# Mutating an antibody Fv against ribosomal protein bL33m

A lysine projected from a β-strand in the middle of the site, offering both a positive charge and a long hydrocarbon stem. It belonged to the target, large ribosomal subunit protein bL33m from Saccharomycetales. The structures and binding outcomes described here were all computed, not measured.

Target: MVKVKSKNSVIKLLSTAASGYSRYISIKKGAPLVTQVRYDPVVKRHVLFKEAKKRKVAERKPLDFLRTAK

Starting Fv: VH: EVQLVESGGGLVQPDGSLRLSCAVSGYSLDDIGSNNWIRQAPGKGLEWVASVDFIEFETYNPSVKGRITISRDDSKNTFYLQMNSLRAEDTAVYYCAREVQTESGKILDVWGQGTLVTVSS VL: DIQLTQSPSSLSASVGDRVTITCRASQSLSDDGINALNWYQQKPGKAPKLLIYAASNLQSGVPSRFSGSGSGTDFTLTISSLQPEDFATYYCQQYLVNRLTFGQGTKVEIK

Residues were numbered sequentially along each chain, without an antibody numbering scheme. The lysine was Lys12. Heavy-chain CDR-H2 faced it and the surrounding strand residues, while light-chain CDR-L1 and CDR-L3 met the loops carrying target Gly20, Tyr21, Pro41 and Val42. Each mutant was built from, and compared with, the best design so far, called the reference.

## Heavy-chain F54N and light-chain S30D

With F54N and S30D together, predicted affinity fell. Heavy-chain Phe54 had packed on target Val10 and Tyr24, whereas light-chain Ser30 only grazed target Pro41. The mutant could not be placed reliably. Losing the aromatic ring was a plausible cause, but the mutations were not separated.

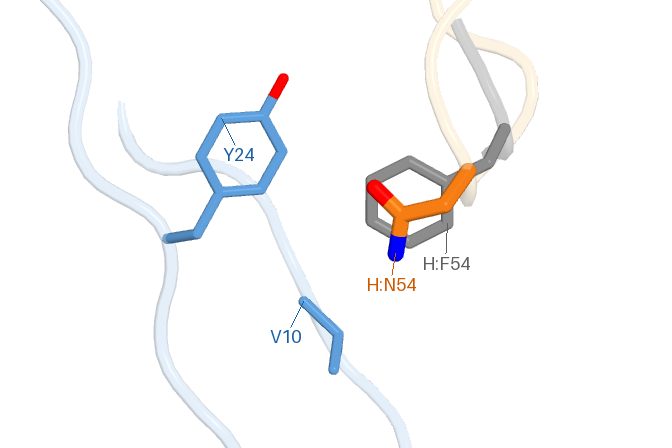
Heavy-chain F54N near target Val10 and Tyr24, with old side chains gray, new ones orange and target residues blue. In every panel, a dashed line is a polar contact in that particular model; the description keeps to bonds found in a majority of the models.

## Heavy-chain F57Y

The F57Y mutant was predicted to bind about as tightly as the reference. Tyrosine lay against target Leu14 and Ala52 just as phenylalanine had, and its hydroxyl brought no evident benefit.

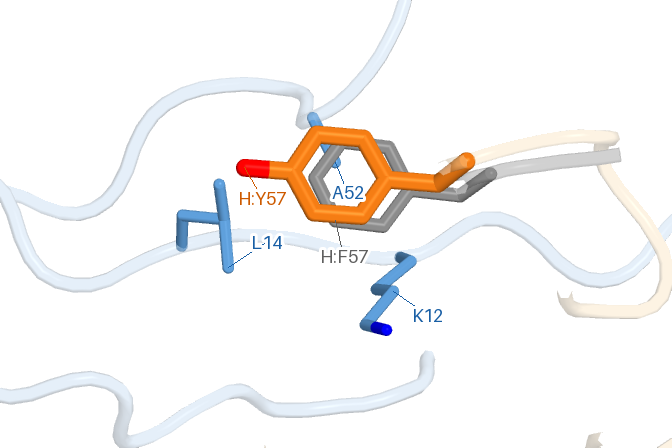
Heavy-chain F57Y beside target Lys12, Leu14 and Ala52.

## Heavy-chain F54Y

F54Y made binding less likely, by the model. The packing of Phe54 on target Val10 and Tyr24 gave way to an uncertain binding mode, suggesting that a hydroxyl was less welcome here than at heavy-chain position 57.

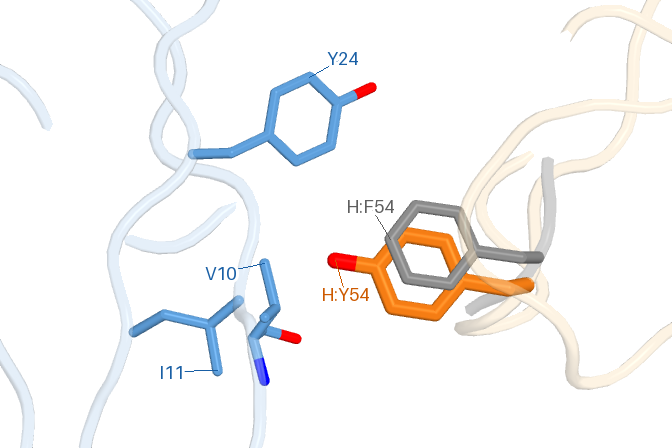
Heavy-chain F54Y with target Val10, Ile11 and Tyr24.

## Heavy-chain I55T

I55T left predicted affinity essentially unchanged. The smaller, polar threonine lost isoleucine's packing on target Lys12 but kept the backbone hydrogen bond to target Lys53. That side-chain contact therefore appeared dispensable.

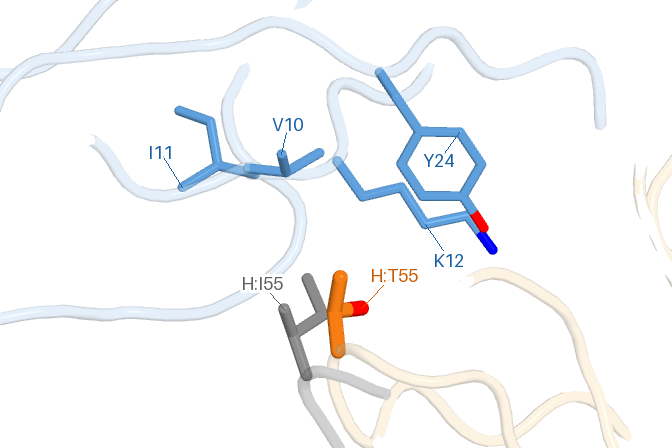
Heavy-chain I55T among target Val10, Ile11, Lys12 and Tyr24.

## Light-chain S30V and D32E

The modelled interface improved with S30V and D32E. In CDR-L1, Val30 merely brushed target Pro41, as serine had. Asp32 had lacked a stable partner, but Glu32, one methylene longer, formed a salt bridge with target Arg23. Meanwhile, heavy-chain Glu56 lost its bridge to target Lys53. The new ion pair offered a likely explanation, although neither mutation was tested alone. This mutant became the reference.

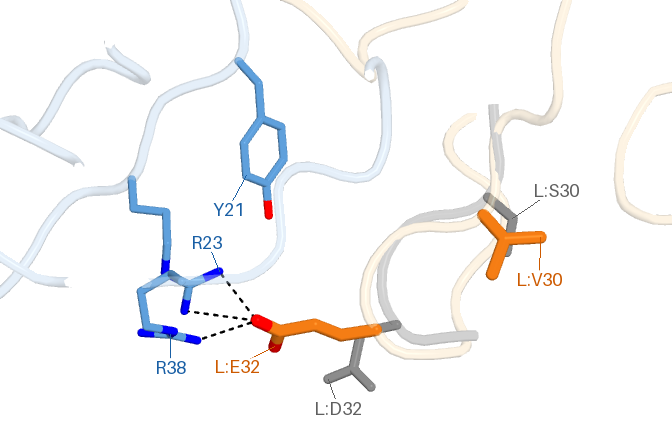
Light-chain D32E and S30V near target Tyr21, Arg23 and Arg38.

## Heavy-chain I55M and light-chain N98K

Combining I55M with N98K lowered predicted affinity sharply. In the reference, heavy-chain Ile55 packed on target Lys12 and Lys53 and hydrogen-bonded to the latter through the backbone. Light-chain Asn98 shared a backbone hydrogen bond with target Gly20. No dependable complex emerged for the mutant, so neither mutation could be singled out.

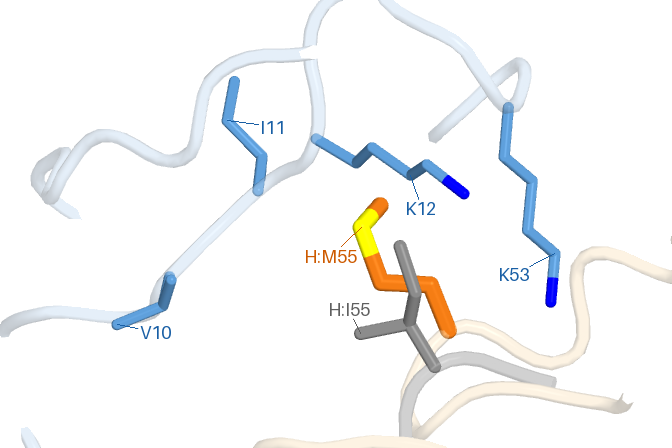
Heavy-chain I55M with target Val10, Ile11, Lys12 and Lys53.

## Heavy-chain F54Y with light-chain Val30 and Glu32

Repeated in the newer reference, F54Y was again predicted to bind more weakly. This time tyrosine visibly packed on target Val10 and Tyr24, like phenylalanine, so the contacts did not explain the decline.

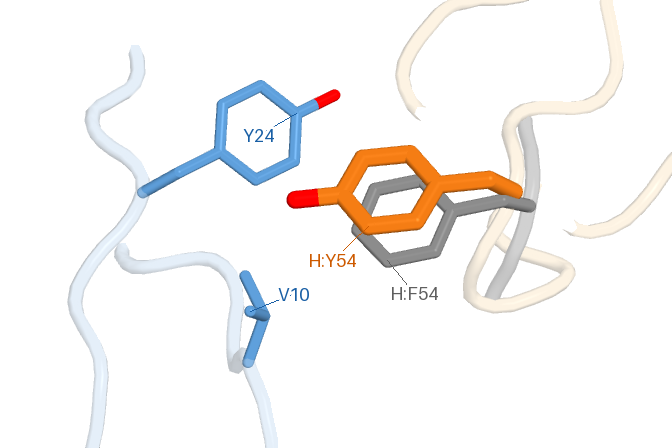
Heavy-chain F54Y against target Val10 and Tyr24.

## Heavy-chain F57M

Predicted affinity held steady with F57M. Methionine retained phenylalanine's contacts with target Lys12 and Leu14 but not Ala52. Elsewhere, heavy-chain Ile32 gained packing on target Val10 and Tyr24, while heavy-chain Asp53 lost a hydrogen bond to that tyrosine. A flexible hydrophobic side chain could apparently stand in for the ring.

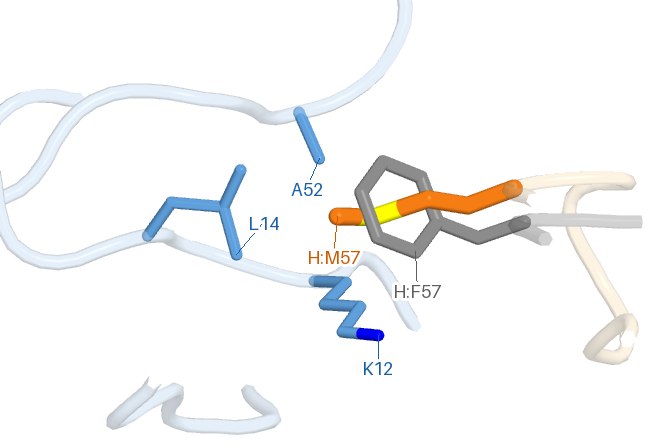
Heavy-chain F57M beside target Lys12, Leu14 and Ala52.

## Heavy-chain D53F and I55Y

The modelled interface deteriorated severely with D53F and I55Y. Asp53 had formed a salt bridge with target Lys12 and a hydrogen bond with Tyr24, while Ile55 had rested on target Lys12 and Lys53. The mutant found no convincing orientation. Lost charge pairing, crowding by the rings, or both could have been responsible.

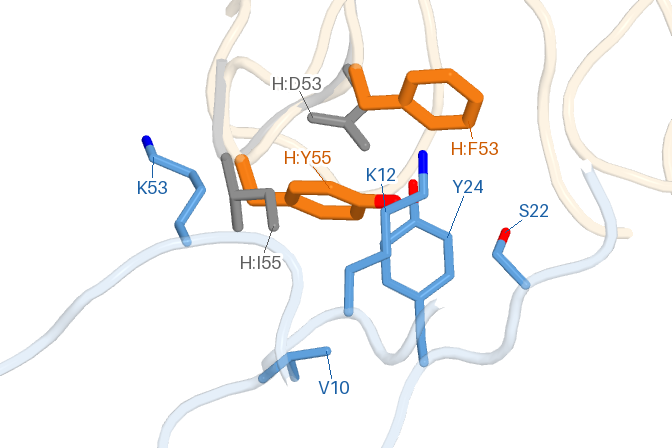
Heavy-chain I55Y and D53F, overlaid on the reference pose, with target Val10, Lys12, Ser22, Tyr24 and Lys53.

## Light-chain N98R

By the model, N98R made binding neither more nor less likely. Arginine preserved the backbone hydrogen bond to target Gly20 but brought a positive charge close to target Lys12. Heavy-chain Phe57 exchanged its contact with target Leu14 for Lys53. The contacts did not reveal why the like charges were tolerated.

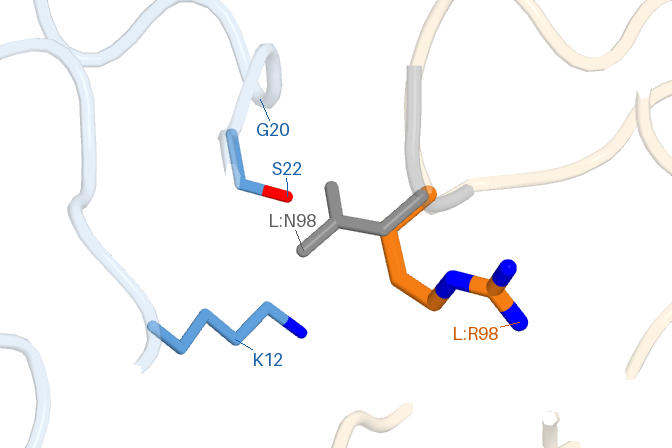
Light-chain N98R near target Lys12, Gly20 and Ser22.

## Heavy-chain F54P and F57Y

The mutant carrying F54P and F57Y was predicted to bind more weakly. Phe54 had covered target Val10 and Tyr24, and Phe57 target Lys12, Leu14 and Ala52, but the new complex was too uncertain to read. Because F57Y alone had been neutral in the starting design, suspicion fell on proline, which removed an aromatic surface and constrained the backbone.

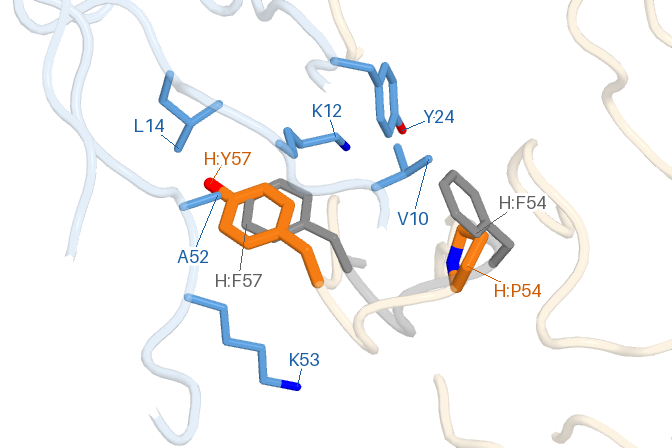
Heavy-chain F57Y and F54P with target Val10, Lys12, Leu14, Tyr24, Ala52 and Lys53.

## Light-chain L96F

L96F caused a steep fall in predicted affinity. Leu96 in CDR-L3 had nestled against target Tyr21 and Val42, and the mutant had no well-defined pose. Phenylalanine was also hydrophobic, so its greater size or flat shape was probably at fault.

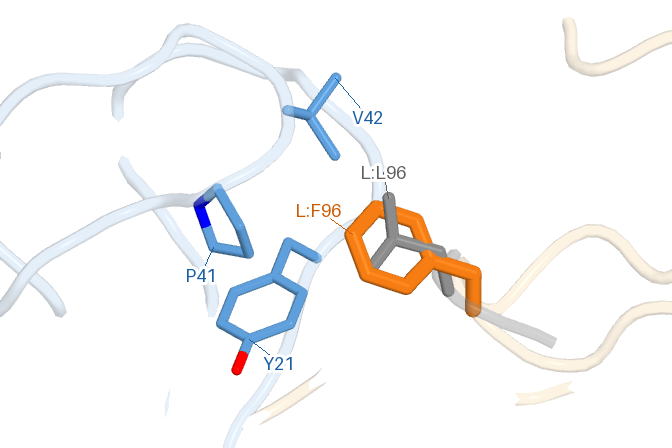
Light-chain L96F next to target Tyr21, Pro41 and Val42.

## Light-chain V97Q

With V97Q, the Fv was less likely to bind, by the model. Val97 had packed on target Gly20, whose lack of a side chain allowed close approach. The mutant's placement was unresolved, but long, polar glutamine may have fitted this spot poorly.

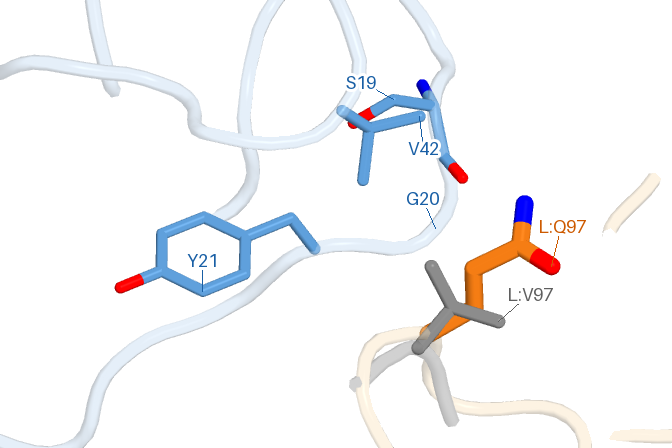
Light-chain V97Q, overlaid on the reference pose, with target Ser19, Gly20, Tyr21 and Val42.

## Light-chain V97P

Predicted affinity dropped markedly with V97P. Valine's contact with target Gly20 was again replaced by an unsettled binding mode. Compactness alone was apparently insufficient, and proline may have distorted the loop beside the backbone hydrogen bond of light-chain Asn98.

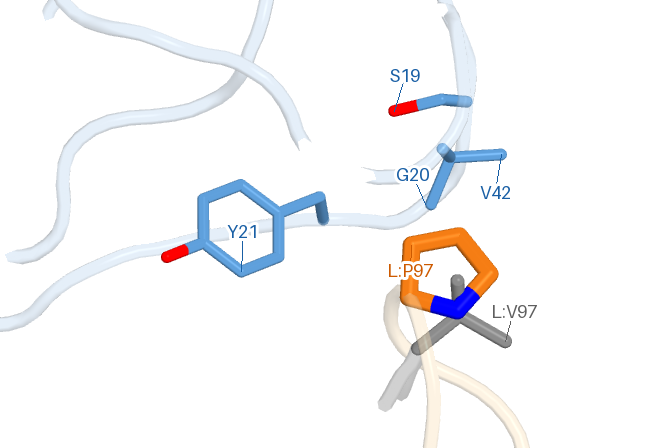
Light-chain V97P, overlaid on the reference pose, with target Ser19, Gly20, Tyr21 and Val42.

## Light-chain N98D

The N98D mutant was predicted to bind more tightly. Aspartate kept asparagine's backbone hydrogen bond to target Gly20, adding a salt bridge with Lys12 and a hydrogen bond with Ser22. Heavy-chain Ile55 also gained packing on target Tyr24, heavy-chain Phe57 on Lys53, and light-chain Leu96 on Pro41. A negative charge at almost unchanged size probably suited the nearby lysine. This mutant became the reference.

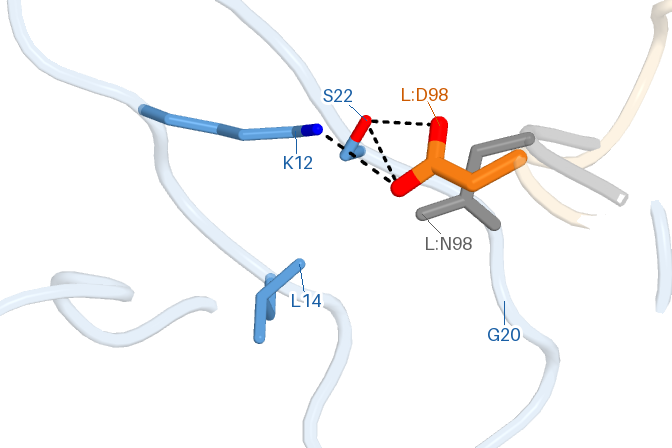
Light-chain N98D with target Lys12, Leu14, Gly20 and Ser22.

## Heavy-chain Q101F

Predicted affinity rose with Q101F. Gln101 in CDR-H3 had made no persistent contact, whereas phenylalanine packed on target Tyr24, presumably burying more of its aromatic surface. The mutation was carried into the reference.

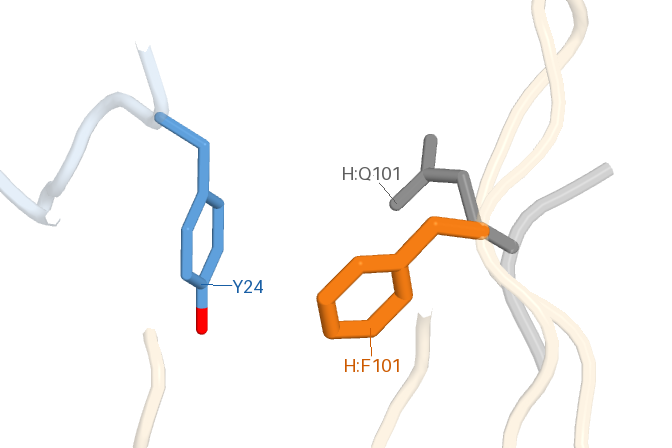
Heavy-chain Q101F beside target Tyr24.

## Light-chain D98Y

The modelled interface deteriorated with D98Y. Tyrosine kept the backbone hydrogen bond to target Gly20 and packed on that glycine, but gave up aspartate's bonds to target Lys12 and Ser22. Heavy-chain Phe57 also lost contact with target Leu14. The added packing apparently could not replace the polar interactions, and Asp98 stayed.

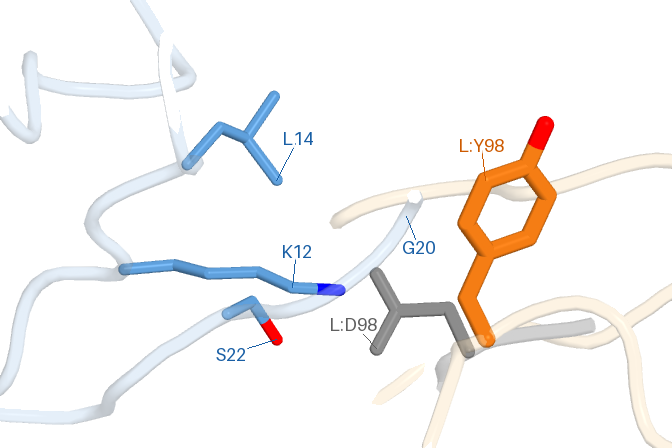
Light-chain D98Y near target Lys12, Leu14, Gly20 and Ser22.

## The resulting Fv

The best design combined light-chain S30V, D32E and N98D with heavy-chain Q101F. It was predicted to bind far more tightly than the starting Fv, although confidence in its interface was only moderate.

Final Fv: VH: EVQLVESGGGLVQPDGSLRLSCAVSGYSLDDIGSNNWIRQAPGKGLEWVASVDFIEFETYNPSVKGRITISRDDSKNTFYLQMNSLRAEDTAVYYCAREVFTESGKILDVWGQGTLVTVSS VL: DIQLTQSPSSLSASVGDRVTITCRASQSLVDEGINALNWYQQKPGKAPKLLIYAASNLQSGVPSRFSGSGSGTDFTLTISSLQPEDFATYYCQQYLVDRLTFGQGTKVEIK

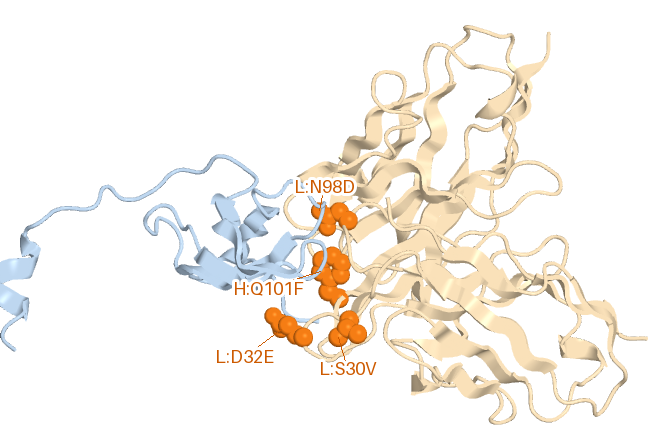
The final complex, with the target pale blue, the Fv pale orange and mutated side chains as orange spheres.

## What the target wanted from a binder

The predictions favored acidic partners for the target's basic residues: heavy-chain Asp53 and light-chain Asp98 for Lys12, and light-chain Glu32 for Arg23. Asp98 also held target Gly20 and Ser22 through hydrogen bonds.

Around these charges, they favored fitted hydrophobic side chains: heavy-chain Phe54 and Phe101 on target Tyr24, light-chain Leu96 on target Tyr21 and Val42, and light-chain Val97 on target Gly20. Light-chain Asp31 hydrogen-bonded to target Tyr21 but was never varied. Heavy-chain position 55 tolerated threonine, and position 57 tyrosine or methionine.

The predictions argued against replacing heavy-chain Phe54, even with tyrosine, enlarging light-chain Leu96 to phenylalanine, placing glutamine or proline at light-chain position 97, or trading the charge of light-chain Asp98 for an aromatic ring.